Scientist: The target is a beta-lactamase-inhibitor-like PepSY-like domain-containing protein from Bacteroidota, possibly a single domain of it: MKKVFVAILISLFTLVSYSQEFDPRLEKHFGKDKLLYWQKNYPDSLGYYEFVIDNAFLIMDEKIVSARLGDEKVKEIEIPNFEDILCNHQLMDIFSLGIQIDPNRYQYIKIKDEPYYLYIKPGDYLWNKYQAGKNN

The starting design is a 70-residue minibinder: SIEEIKKQVEKTKSQIADAVKNAGDKEELISELFELMQKLMTLDLKDPAQAAEAEALMAQIKEQIAAIDQ

Here is the predicted structure of the unmutated complex.
Amino acid sequence: MKKVFVAILISLFTLVSYSQEFDPRLEKHFGKDKLLYWQKNYPDSLGYYEFVIDNAFLIMDEKIVSARLGDEKVKEIEIPNFEDILCNHQLMDIFSLGIQIDPNRYQYIKIKDEPYYLYIKPGDYLWNKYQAGKNN
Amino acid sequence: SIEEIKKQVEKTKSQIADAVKNAGDKEELISELFELMQKLMTLDLKDPAQAAEAEALMAQIKEQIAAIDQ
């Protein structure tokens, strides 16, 4: 009885430890199976995208960005519920917006009908920042 | 913390001088300055003295951006 009870508890603990909750934005975009695969085999890929989803973008005031861009035309997107995102940047899901991170170039994206731009950091920069923060 | 941002603003001032002198990567400095501006805008500063300091730091960051773009 005690050995069977301990075995059941160990099995339950193992199942709870194996149950993984991922960032819902990452699960939506990559799927749970891919995130589990990275967690086991390529943990830096998981860690990188966990970093990227929150750190790849800045929301910048239009006046500041316009001074740098002048008359240069840039991509424009709609962001539903932008007021909520402005109050809580963790609601931003750049992958669901179809934003692609360039490995080498910073990007400006105009937010339609809002006095803001997205400023998107390059993939190489984000990778280097992830690696630097991982060692802390 | 506004004190940590203040230290980073001083660091970027020195880095701008080096980047201009040595043809360093100016866009990375712009990225860092933009990040500091967003941090300042999201601080919940109820103390008027701290709010005035944050606005002064915003002005300094804008001057640094202009210096990079010259």

How does it sit?

Colleague: Its second helix lies across the target's strand residues L58, M60, Y108 and Y119, while its second and third helices meet the target helix carrying I64 and R68. All the structures and binding changes here are computed, not measured.

Scientist: Binder S31, in helix 2, rests against target Y106 and Y119. Is S31H a good or bad idea for binding?

Colleague: Bad idea; predicted binding drops sharply against the reference, meaning the best design so far. No reliable pose emerges, so I can only infer that a rigid ring fits poorly beside those tyrosines.

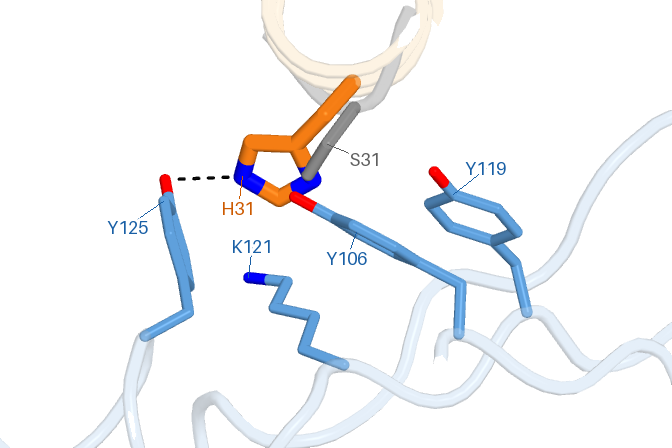
S31H, with the old side chain gray, the new one orange, and target Y106, Y119, K121 and Y125 blue. Dashes in these pictures mark polar contacts in a single prediction; only those that persist from model to model count as bonds in the text.

Scientist: Binder E35, one turn along, touches target L58 and forms a salt bridge with K121. Quick check on E35K: gain, loss, or wash?

Colleague: A predicted loss, with the pose uncertain. Lysine presumably replaces attraction to the target's K121 with repulsion.

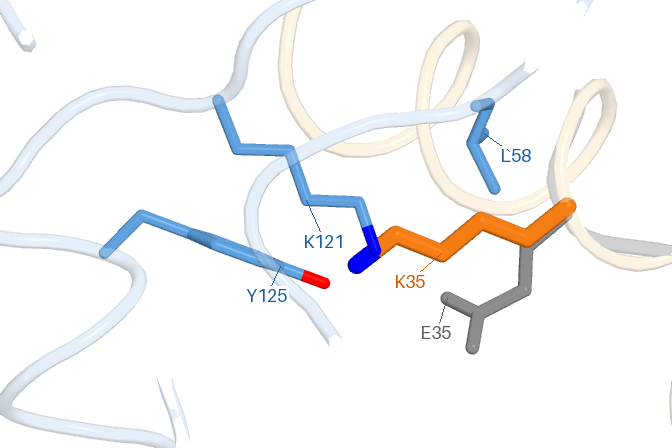
E35K laid onto the reference pose, beside target L58, K121 and Y125.

Scientist: Will the target be bound less tightly after E35R, which replaces the same bridging glutamate?

Colleague: Yes, less tightly in the prediction, and again without a dependable pose. Both positive replacements fare worse, suggesting that the negative charge matters here.

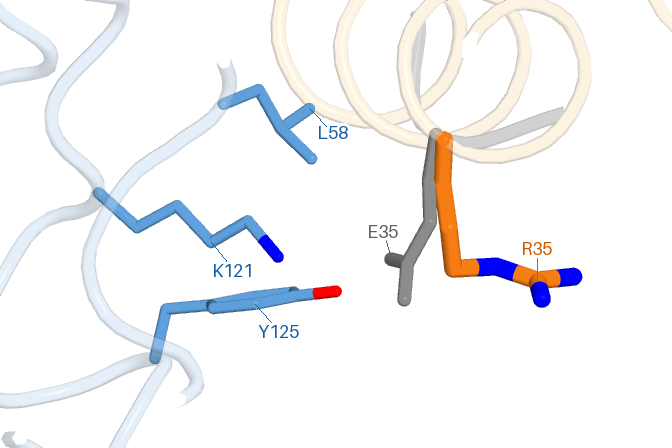
E35R near target L58, K121 and Y125.

Scientist: Binder E28, early in helix 2, lies against target Y125. Tell me if E28Y compromises binding.

Colleague: No, modelled binding is about the same. The tyrosine still touches Y125, and binder E32 gains a hydrogen bond to it and a salt bridge to target K129. These bring no clear benefit, so E28 stays.

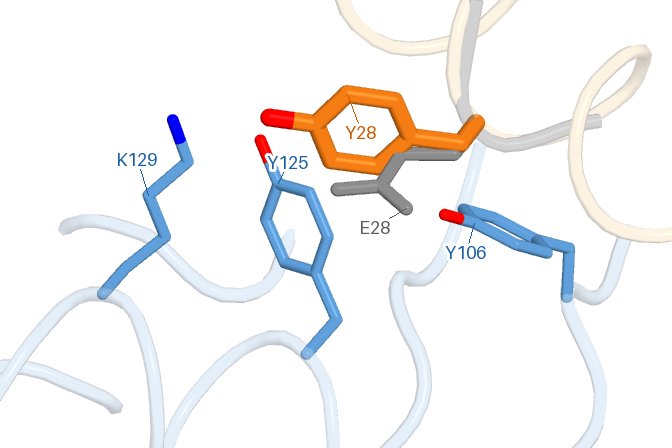
E28Y near target Y106, Y125 and K129.

Scientist: Binder Q38, further along helix 2, touches target L58 and H89 and hydrogen-bonds to the backbone of I59. Is Q38M a gain-of-affinity mutation?

Colleague: No, it greatly reduces predicted affinity, and the candidate has no convincing pose. Methionine has similar reach but lacks the amide, so losing that backbone bond is the likely cost.

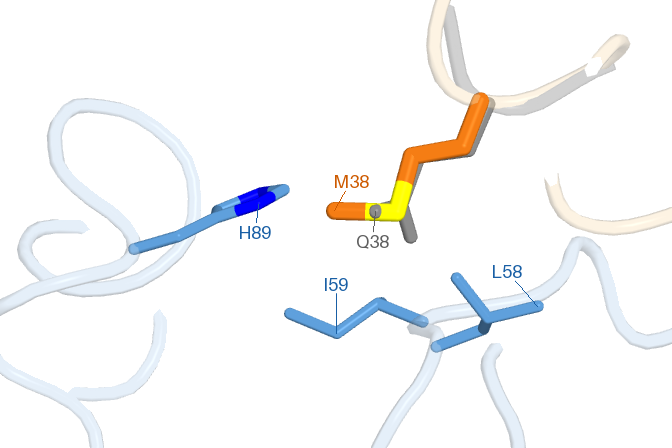
Q38M near target L58, I59 and H89.

Scientist: Back to the serine against target Y106 and Y119. Is this binder improved by S31M?

Colleague: It appears not; computed binding hardly changes, and the reference stands. Methionine keeps target Y119 and trades Y106 for K121 and Y125. Binder E35 gains packing against K121, while binder F34 loses target I64. A flexible chain seems to fit, so size alone probably doesn't explain histidine's result.

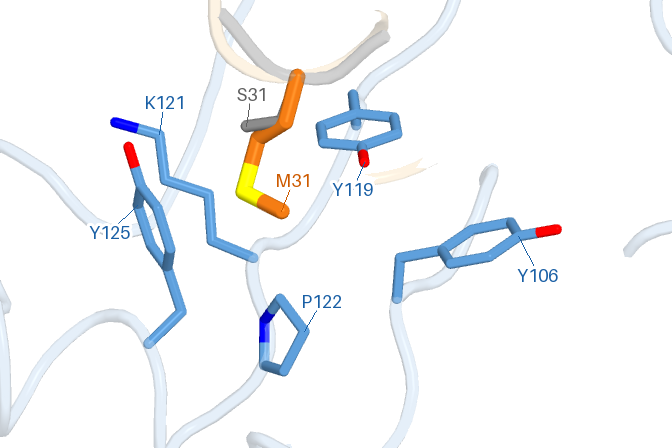
S31M near target Y106, Y119, K121, P122 and Y125.

Scientist: Binder E27, early in helix 2, forms a salt bridge with target R68, touches Y106 and hydrogen-bonds to Y119. E27K: good idea or bad?

Colleague: Bad idea; predicted binding falls steeply, with no trustworthy pose. A positive charge beside the target's R68 is probably repelled.

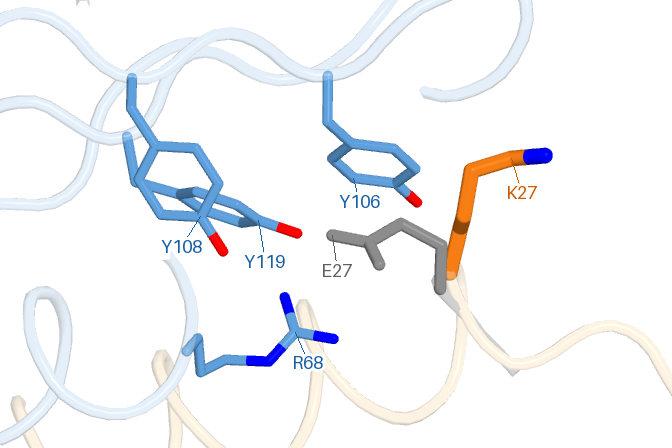
E27K laid onto the reference pose, beside target R68, Y106, Y108 and Y119.

Scientist: And S31N, again replacing the serine against target Y106 and Y119: gain, loss, or wash?

Colleague: A predicted gain, and this candidate becomes the reference. Asparagine keeps both tyrosine contacts, reaches target K121 and hydrogen-bonds to Y125, as binder E35 now does too. A compact amide may suit this spot by adding a polar bond without crowding it.

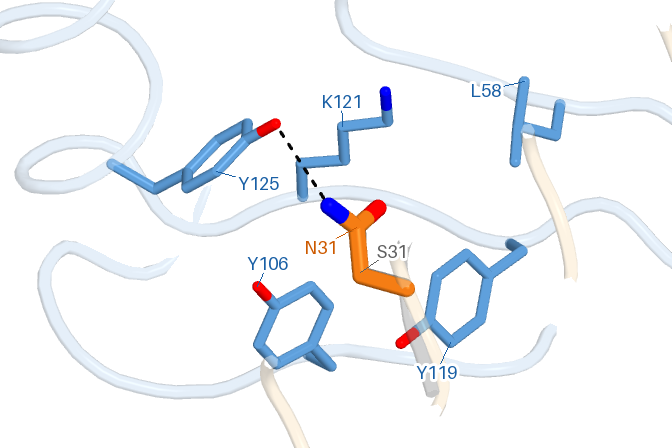
S31N near target L58, Y106, Y119, K121 and Y125.

Scientist: Will the target be bound less tightly after E27I? In this reference, the glutamate pairs with target R68 and touches Y106.

Colleague: No, more tightly by prediction, so I27 joins N31 in the reference. Isoleucine keeps the Y106 contact without the salt bridge. In binder helix 1, I16 and A17 now meet target I64, and the V20 backbone hydrogen-bonds to target R68. Meanwhile, binder E35, M37 and K62 lose their respective contacts with target Y125, M60 and I64. The binder seems to settle differently, with helix 1 more than repaying those losses.

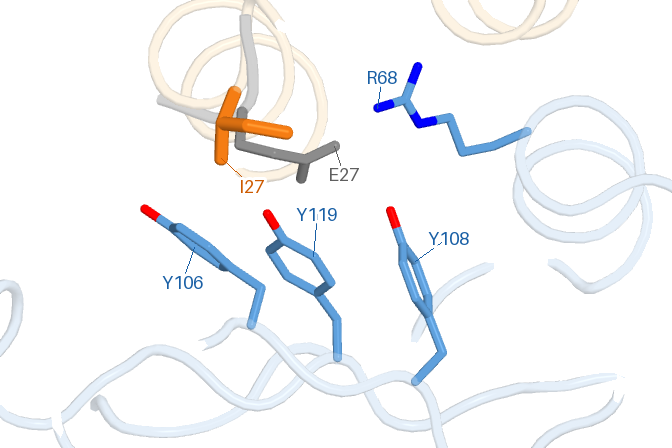
E27I near target R68, Y106, Y108 and Y119.

Scientist: Binder S14, in helix 1, makes no consistent contact with the target. Tell me if S14N compromises binding.

Colleague: It doesn't; it strengthens predicted binding and is carried forward. Asparagine hydrogen-bonds to target K63, and binder E10 gains a salt bridge to that lysine. The longer side chain probably spans a gap that serine cannot.

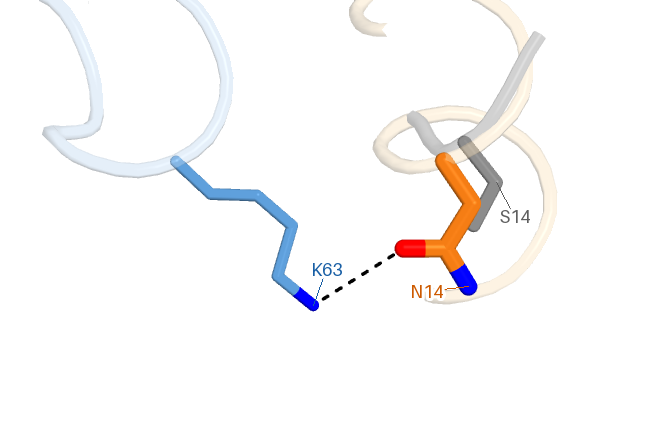
S14N near target K63.

Scientist: Nearby, binder I16 leans on target I64. Does I16V raise affinity?

Colleague: Yes, computed affinity improves, making this the reference. Valine touches the same I64, so the contacts don't explain the gain.

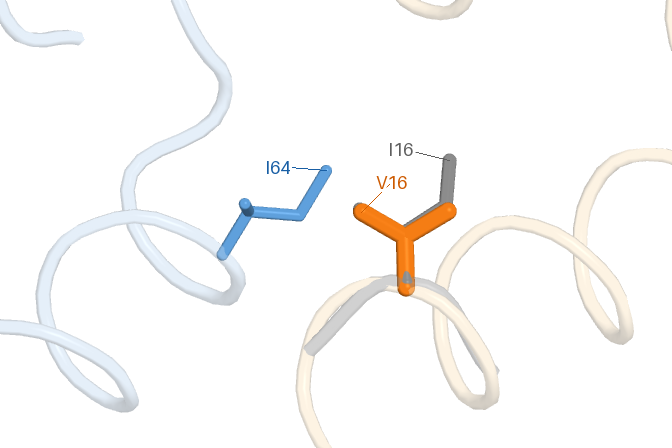
I16V near target I64.

Scientist: Binder I27 sits against target Y106. Is this binder improved by I27E, restoring the original residue?

Colleague: It appears not; predicted binding worsens greatly, so I27 stays. Glutamate touches Y106 but doesn't recover its bridge to target R68. Binder K13 loses its salt bridge to target D61 and its packing on D61 and I64. Binder F34, E35 and K62 gain contacts with target R68, Y125 and I64 respectively, apparently too little to compensate. Position 27 may influence how well helix 1 sits.

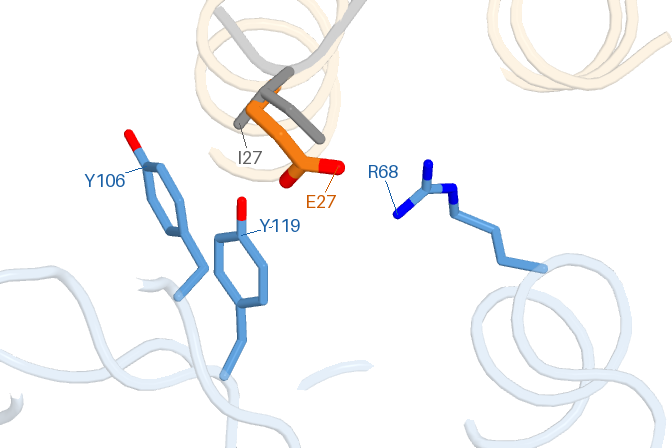
I27E near target R68, Y106 and Y119.

Scientist: Binder I65, in helix 3, touches target R68 in the starting design but has no lasting target contact in the reference. Is I65Q a good or bad idea?

Colleague: Bad idea; expected binding drops a long way, and no pose is reliable. Interface contacts don't account for this. Perhaps isoleucine helps hold the binder's helices together, a job polar glutamine would do poorly.

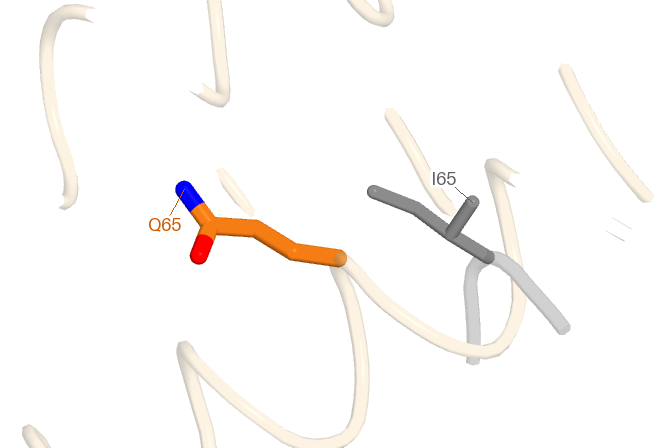
I65Q laid onto the reference pose, with no target residue close enough to draw.

Scientist: Binder F34, midway along helix 2, nestles among target M60, I64, Y108 and Y119. F34I: gain, loss, or wash?

Colleague: A large predicted loss, leaving the pose unresolved. Isoleucine is hydrophobic too, but its shorter, branched shape probably cannot cover this patch as the aromatic ring does.

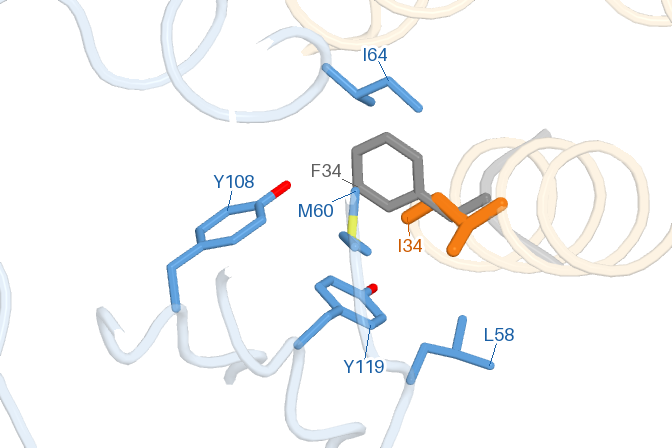
F34I near target L58, M60, I64, Y108 and Y119.

Scientist: Binder Q15, in helix 1, has no regular partner on the target. Will binding be less tight after Q15E?

Colleague: No, about equally tight in the prediction, and Q15 stays. Glutamate finds no partner either, which may be why the added charge matters so little.

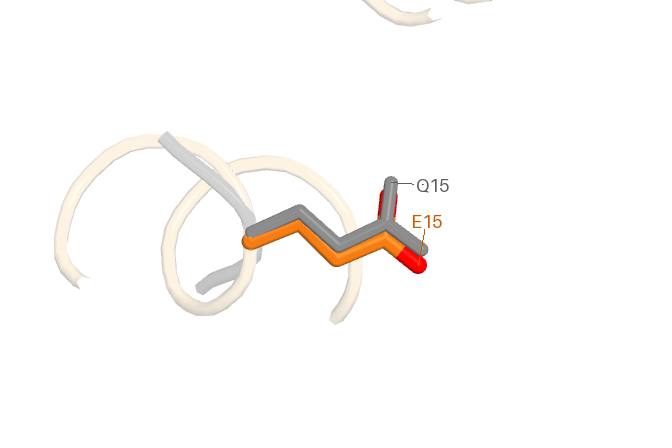
Q15E, with no target residue near enough to show.

Scientist: Binder Q38 still touches target L58 and H89 and bonds to the I59 backbone. Tell me if Q38I compromises binding.

Colleague: Yes, predicted binding is severely compromised. Isoleucine touches target L58 and M60 but loses H89 and the backbone bond. Together with the methionine result, this suggests that hydrophobic packing cannot replace the amide.

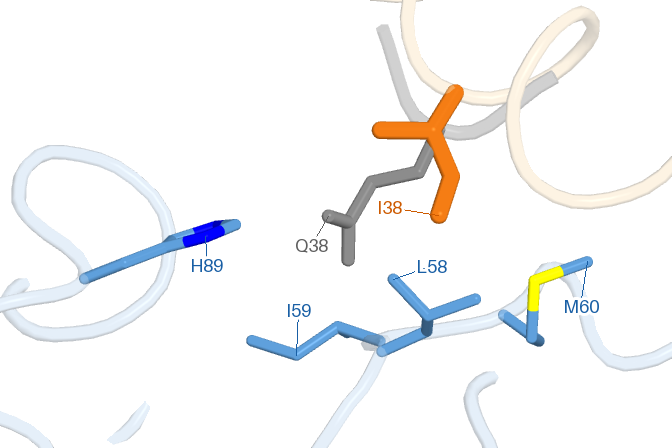
Q38I near target L58, I59, M60 and H89.

Scientist: Which design comes out best overall?

Colleague: The one carrying S14N, I16V, E27I and S31N. It has a confidently modelled interface and is predicted to bind far better than the start: SIEEIKKQVEKTKNQVADAVKNAGDKIELINELFELMQKLMTLDLKDPAQAAEAEALMAQIKEQIAAIDQ

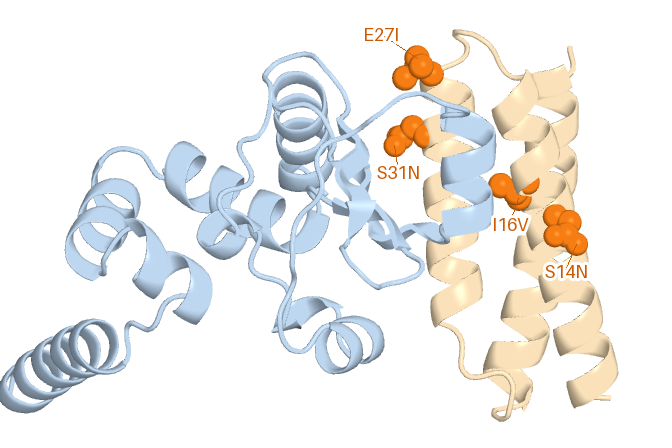
The final complex, with the target pale blue, the binder pale orange and the side chains that differ from the start as orange spheres.

Scientist: So what does this target want from a binder?

Colleague: The predictions favor a second helix with aromatic F34 on the target's M60, I64, Y108 and Y119 patch, acidic E35 opposite target K121, and the Q38 amide bonded to the target's I59 backbone. They also favor hydrophobic isoleucine at binder position 27 against target Y106, and a compact amide at 31 reaching target Y125.

Helix 1 extends the modelled interface, with binder N14 bonding to target K63 and the small hydrophobic V16 meeting target I64. Binder K13 pairs with target D61, and the backbones of binder V20 and G24 bond to target R68, though no mutation tests those positions directly.

The predictions argue against positive charge at binder position 35, lysine at 27 or a return to glutamate there, histidine at 31, and hydrophobic replacements for Q38. They also favor keeping the ring at 34 and the isoleucine at 65, even though the latter makes no steady contact with the target.